User: A phenylalanine sits amid the mostly helical binding site of this target, a nucleotidyltransferase domain-containing protein from Atribacteria. Its partner is a 91-residue minibinder.

Target: MVNLYDLVYTKNMKKVDSSIIQDILNQIKQLVSTDDNILLVFLFGSIVNGIFHEESDIDLGVYYKQIPNTIEYFEMKEDYSEKLKREVDIVVLNIADPIIRMQVLKNGLIVKKDTYTYNDFFVRTLNEYDDLKYYRQEIEKNILKGRIYA

Starting binder: MPYVEEVLSKHPGLRRFYEEYGEDPDVEEVLEEAERIAERARETGDPEEAAERLDRLKLKAQNASKSAGLSEEDAFDLFFLLEAVARLPLQ

Predicted structure:
Amino acid sequence: MVNLYDLVYTKNMKKVDSSIIQDILNQIKQLVSTDDNILLVFLFGSIVNGIFHEESDIDLGVYYKQIPNTIEYFEMKEDYSEKLKREVDIVVLNIADPIIRMQVLKNGLIVKKDTYTYNDFFVRTLNEYDDLKYYRQEIEKNILKGRIYA
Amino acid sequence: MPYVEEVLSKHPGLRRFYEEYGEDPDVEEVLEEAERIAERARETGDPEEAAERLDRLKLKAQNASKSAGLSEEDAFDLFFLLEAVARLPLQ
């Protein structure tokens, strides 16, 4: 009897050859390298987690020199989707929540990197994350102090 | 591990993670490797080698996170601690 894992794995994974992934990476690199408004690009999601298949979306984290307005954002998304022949989802890293930025930094593959921008992006993300944890710890400590004095 | 200690002094929000998990064998192994990456980077000044070794370390860190039973938040703490340590001599 075929176990459920093997059946689900076979049915849900049309294994994408590593050469196809490399071709997608090369296409993304070429596309973003010619756009001076793009300072950082991370590839993340299914393609870096090993579950990428023929119908998978491409997830990009993009840090811009000038943040696109809503119209410019959707025009870029549509243009990239047409050129890559896949749905492209773009996270605007300039304004993303710290948790999303952390996930992109932790799990993403760098495709384009302006070194000064990357360093600044990493440090600011770490500081914002660290501040959230520090404030949480201080709130917890003050609650305990209040319980002791009360 | 002087680079780890320096990062913790700059980022006290991560100190709780280190106090709780710094002696876990899988966490300690990846922290020690981050320390070695930083030491090598200081000595050689080679940022590309450091980046390559850090990329491989991140894969080990994913396994260490699972083995140590880290929450999602603790896994982020480990990741940030490892990268901050490895990057410290290149700043």

Model: Every structure and binding outcome here comes from prediction, with nothing measured. Each trial changes the binder and is compared with the reference, the best design so far.

User: Binder F80, in helix 5, rests against target M102, F122, L126 and Y129. Can I order F80M without worrying about losing binding?

Model: Yes, predicted binding improves. M80 keeps M102, F122 and L126 but leaves Y129, while binder H11 gains contact with target D130. Flexible methionine may fit this hydrophobic patch more comfortably than a rigid ring. F80M enters the reference.

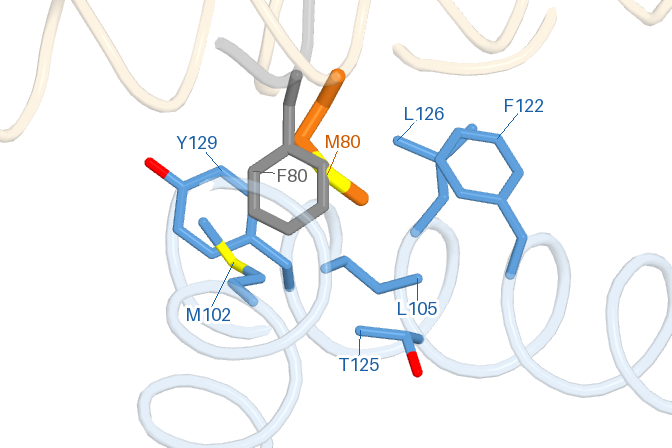
F80M near target M102, F122, L126 and Y129, with the old side chain gray, the new one orange and target residues blue. Dashes in these pictures mark polar contacts in a single prediction; a bond that most other predictions lack is treated as absent in the text.

User: Binder G13's backbone hydrogen-bonds to target D130 and Q137, and binder F76 lies against target M102, Q103 and K106. Tighter or looser after G13R+F76Y?

Model: Looser, by prediction. Y76 keeps the same neighbours, but R13 trades glycine's bonds for contact and a hydrogen bond with target Y129. Binder L14 loses its backbone bond to D130, and binder E73 its salt bridges to target K133 and R136. Arginine's bulk may displace helix 2, though neither change is isolated.

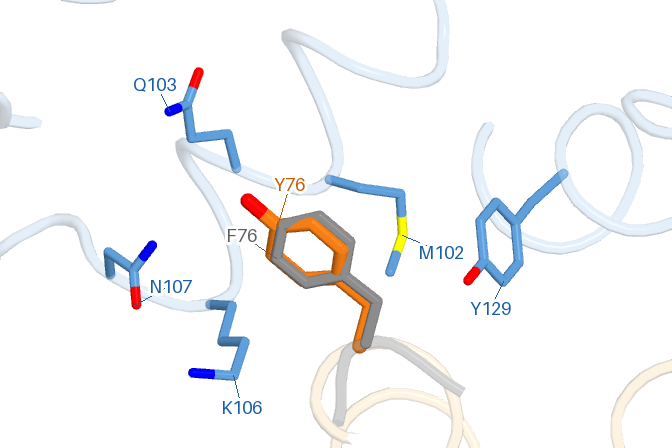
F76Y near target M102, Q103 and K106.

User: Binder H11, in a loop, touches target L126 and D130, and L14's backbone bonds to D130. Predict the outcome of H11I+L14M on complex formation.

Model: It is predicted to be strongly disfavoured, with no reliable placement of the binder. Branched isoleucine may suit the loop poorly, or methionine may disturb helix 2 beside D130, but their effects cannot be separated.

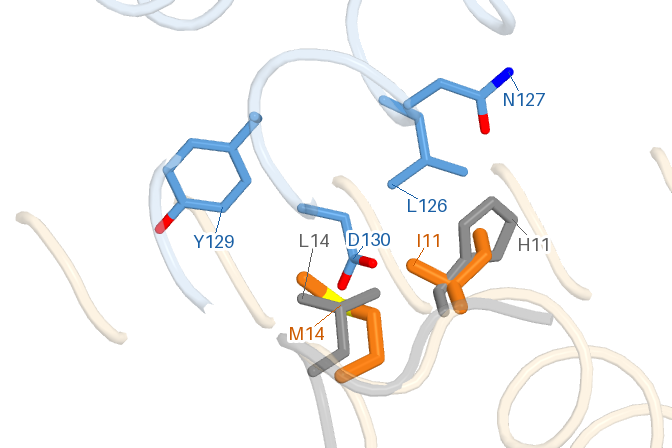
H11I+L14M laid onto the reference pose, near target L126 and D130.

User: Binder F79, in helix 5, leans on target K106. Any binding benefit from F79D?

Model: None. It's a large predicted liability, and no convincing complex forms. Although lysine might seem to invite an acid, aspartate is short and a poor helix former, and its charge may be costly beside the lysine's hydrocarbon stem.

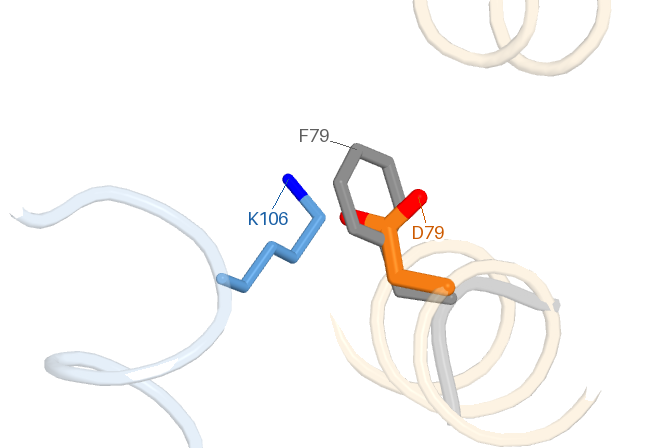
F79D laid onto the reference pose, near target K106.

User: Binder E73 forms salt bridges with target K133 and R136, and F76 meets target M102, Q103 and K106. Is E73Y+F76E expected to enhance or reduce affinity?

Model: It is expected to reduce it sharply, leaving the binding position uncertain. The pair removes an acid from a basic patch and puts one beside hydrophobic M102. Either could hurt.

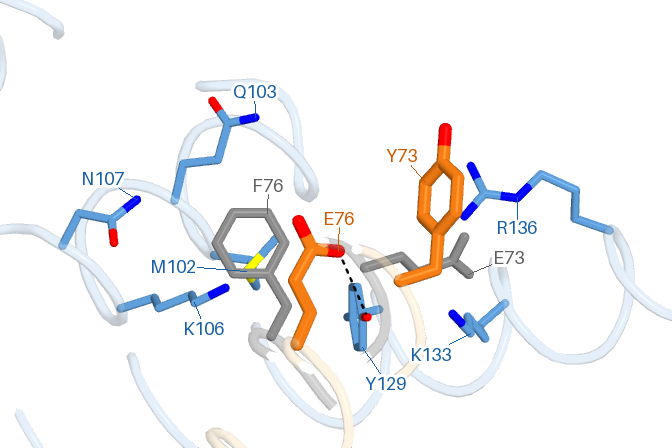
E73Y+F76E near target M102, K106, K133 and R136.

User: Binder R87 touches target Y118, hydrogen-bonds to N119 and sits near the like charge of K113, while F79 contacts K106. How would you classify binding after F79A+R87Y?

Model: Greatly decreased in the prediction, with no dependable binding arrangement. Any relief of charge repulsion may be outweighed by losing arginine's hydrogen bond or phenylalanine's packing. The trial doesn't show which change is responsible.

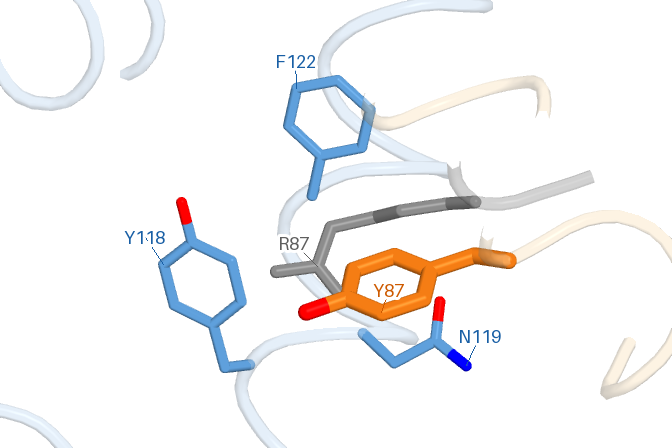
R87Y near target Y118, N119 and F122.

User: Binder A75 only grazes target K106, next to F76 on M102, Q103 and K106. Can I order A75H+F76Y without risking binding?

Model: No, predicted binding drops steeply, and the binder finds no clear position. The extra bulk may crowd this part of helix 5. Both trials containing F76Y fare worse, but each includes another change, so tyrosine's own effect is unknown.

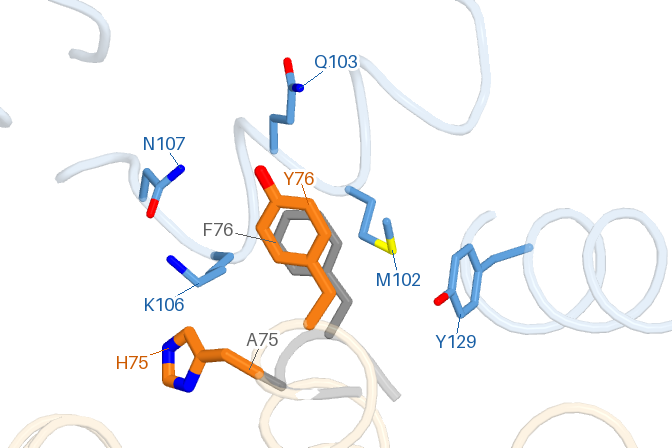
A75H+F76Y near target M102, Q103 and K106.

User: Take E73Y alone, replacing the binder's partner for target K133 and R136. Tighter or looser?

Model: Much looser, as modelled, with no trustworthy complex. Tyrosine cannot form those salt bridges and is also bulkier. This change is damaging enough even without F76E.

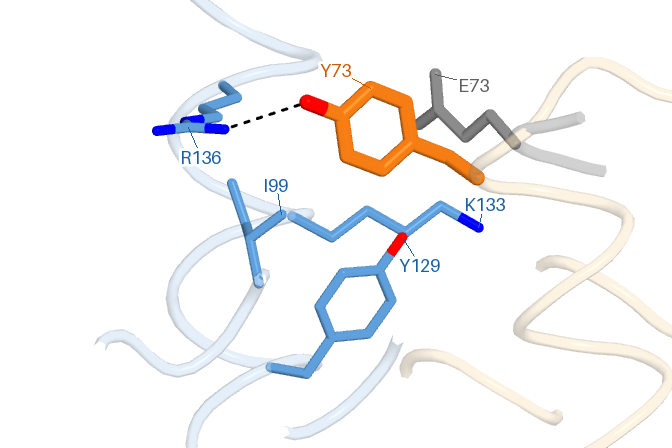
E73Y near target Y129, K133 and R136.

User: E73A puts a small side chain opposite the same target pair, K133 and R136. What is the outcome for complex formation?

Model: It is predicted to be heavily disfavoured, again without a settled arrangement. Since small and large neutral replacements both fare badly, the missing negative charge is the likely cause.

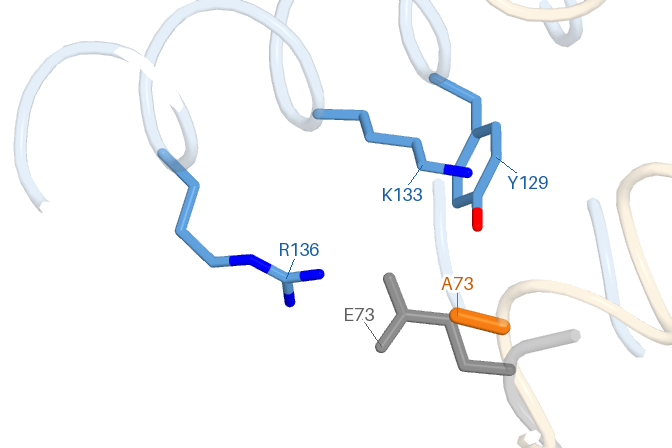
E73A near target Y129, K133 and R136.

User: Back at binder H11, which touches target L126 and D130, is there any benefit from H11Y?

Model: Yes, a predicted benefit. Y11 keeps both contacts and also reaches target N127. The larger flat ring probably covers more of the target helix, in a way the earlier isoleucine could not. H11Y joins F80M in the reference.

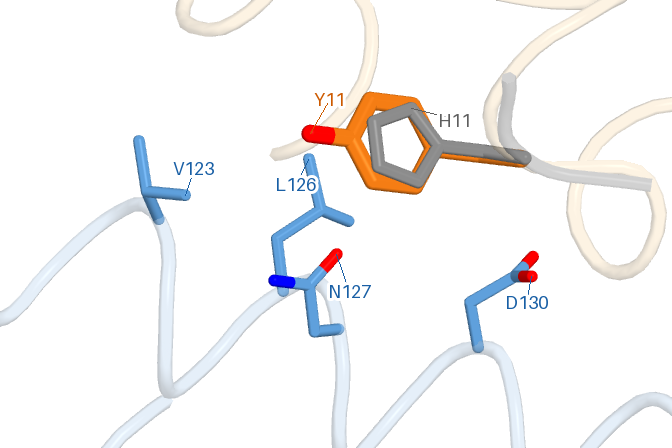
H11Y near target L126, N127 and D130.

User: Binder F79 now lies against target L105 and K106. Is F79Q expected to be affinity-enhancing or affinity-reducing?

Model: Expected to be neither. Q79 makes no persistent target contact. Binder Y11 gains a hydrogen bond to target N127, and binder F76 swaps Q103 for Y129. The ring therefore seems dispensable, and uncharged, helix-friendly glutamine may avoid aspartate's costs. The reference keeps F79.

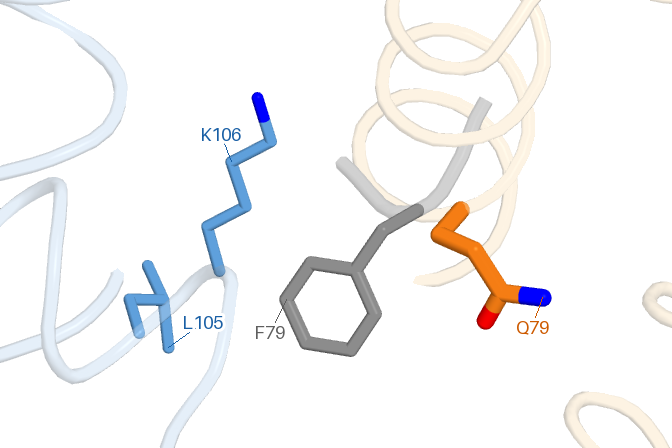
F79Q near target L105 and K106.

User: In binder helix 4, A51 just brushes target K113, and L54 has no lasting target contact. Is binding increased, decreased or unchanged by A51S+L54A?

Model: Increased, according to the prediction. S51 hydrogen-bonds to K113, while A54 stays off the target. Binder E48 gains packing and a hydrogen bond with target T115, and binder D55 meets target I110, though binder E83 loses its bond to target Y118. Helix 4 may settle closer through serine's hydroxyl, the smaller residue at 54, or both. Both changes enter the reference.

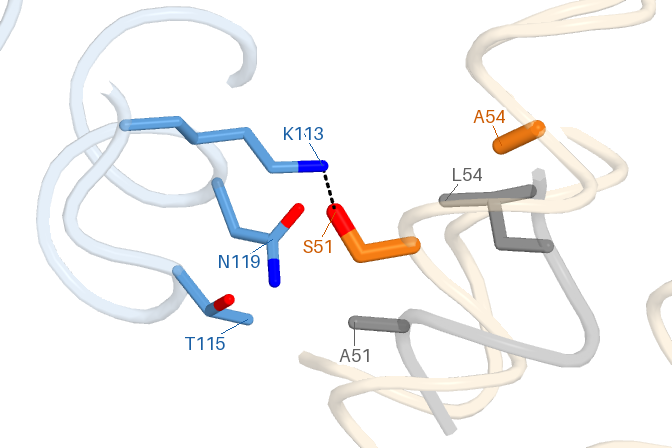
A51S+L54A near target K113, T115 and N119.

User: Binder R16, in helix 2, rests on target Q137, and F79 on L105 and K106. Can I order R16E+F79Q without losing binding?

Model: Yes, predicted binding holds steady. E16 forms a salt bridge with target K141 but approaches the like charge of E138, and Q79 hydrogen-bonds to L105's backbone. Elsewhere, binder Y11 bonds to N127, while G13 loses its bond to Q137 and helix 4 loses some packing. Gains and losses may cancel, and the reference stays.

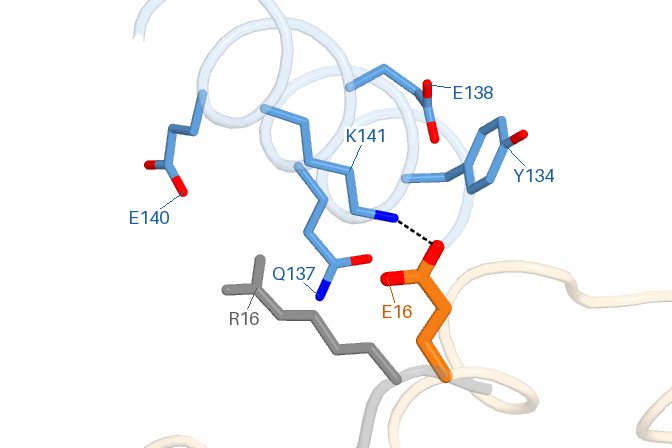
R16E near target Q137, E138 and K141.

User: Binder S67, in helix 4, has no regular target contact, while F79 touches L105 and K106. Tighter or looser after S67R+F79Q?

Model: Neither, really, in the prediction. R67 also makes no consistent contact, which probably explains its tolerance, and Q79 again bonds to L105's backbone. Binder E83 regains its bond to target Y118, but helix 4 gives up packing on T115 and I110. Neither change is kept.

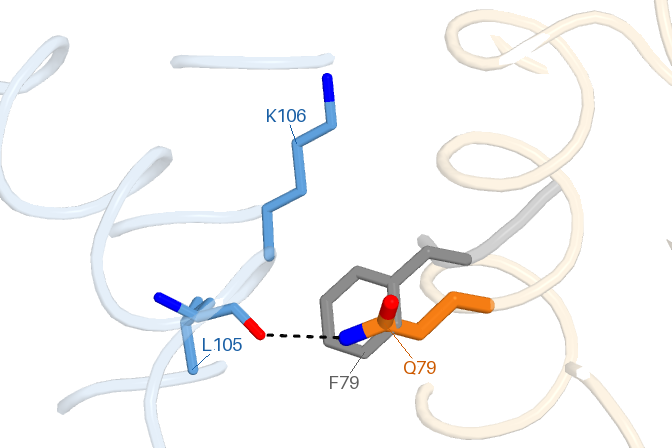
F79Q near target L105 and K106.

User: Binder Q62, in helix 4, skims target K106 and N107, and R16 touches Q137. Predict the outcome of R16K+Q62N.

Model: Complex formation is predicted to be essentially unaffected. K16 still rests on Q137, and N62 grazes only K106. Both changes preserve the chemistry at apparently peripheral positions. The reference stays.

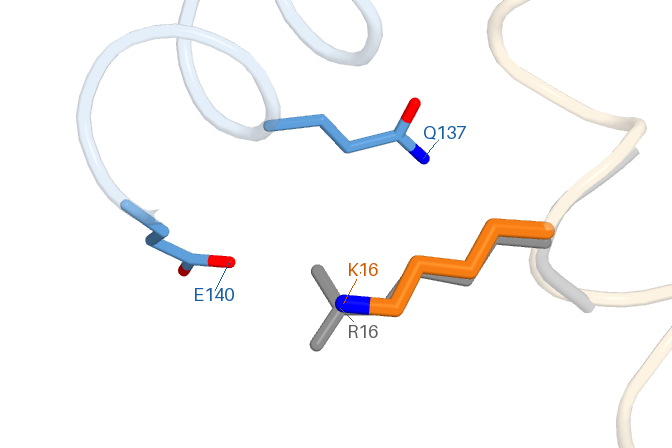
R16K near target Q137 and E140.

User: Which design comes out best?

Model: The one carrying H11Y+A51S+L54A+F80M. Its predicted binding is far better than the start's, and its interface is modelled with confidence.

Final binder: MPYVEEVLSKYPGLRRFYEEYGEDPDVEEVLEEAERIAERARETGDPEEASERADRLKLKAQNASKSAGLSEEDAFDLFMLLEAVARLPLQ

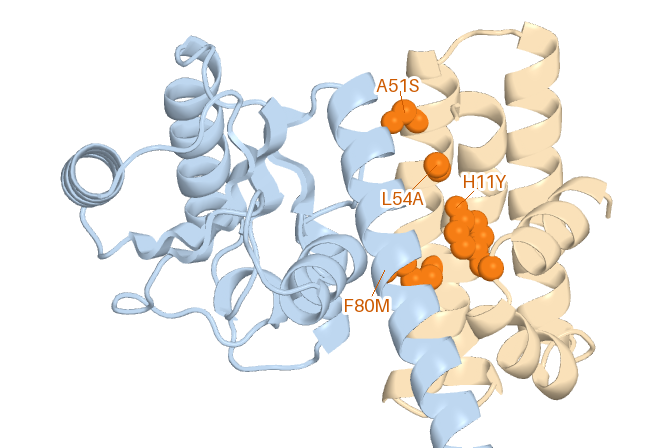
The whole final complex, with the target pale blue, the binder pale orange and side chains that differ from the start as orange spheres.

User: What does this target want from a binder?

Model: The predictions favor a hydrophobic centre bordered by polar contacts, carried mainly by binder helix 5. Methionine at 80 suits target M102, F122 and L126, with binder F76 alongside on M102, Q103 and K106. An acid at 73 faces the basic K133 and R136 patch. In the final model it pairs with K133, as does binder D77.

At the edges, they favor tyrosine at binder 11 over target L126 and D130, and serine at 51 by target K113 together with alanine at 54. They also support keeping binder G13 and L14, whose backbones bond to D130, and R87 by target N119, although those three are changed only in pairs.

Binder positions 16, 62 and 67 tolerate the replacements tried, and 79 accepts phenylalanine or glutamine. The clearest things to avoid, by prediction, are neutralizing E73 and placing aspartate at 79, with added bulk around 13, 75 and 76 a less certain risk.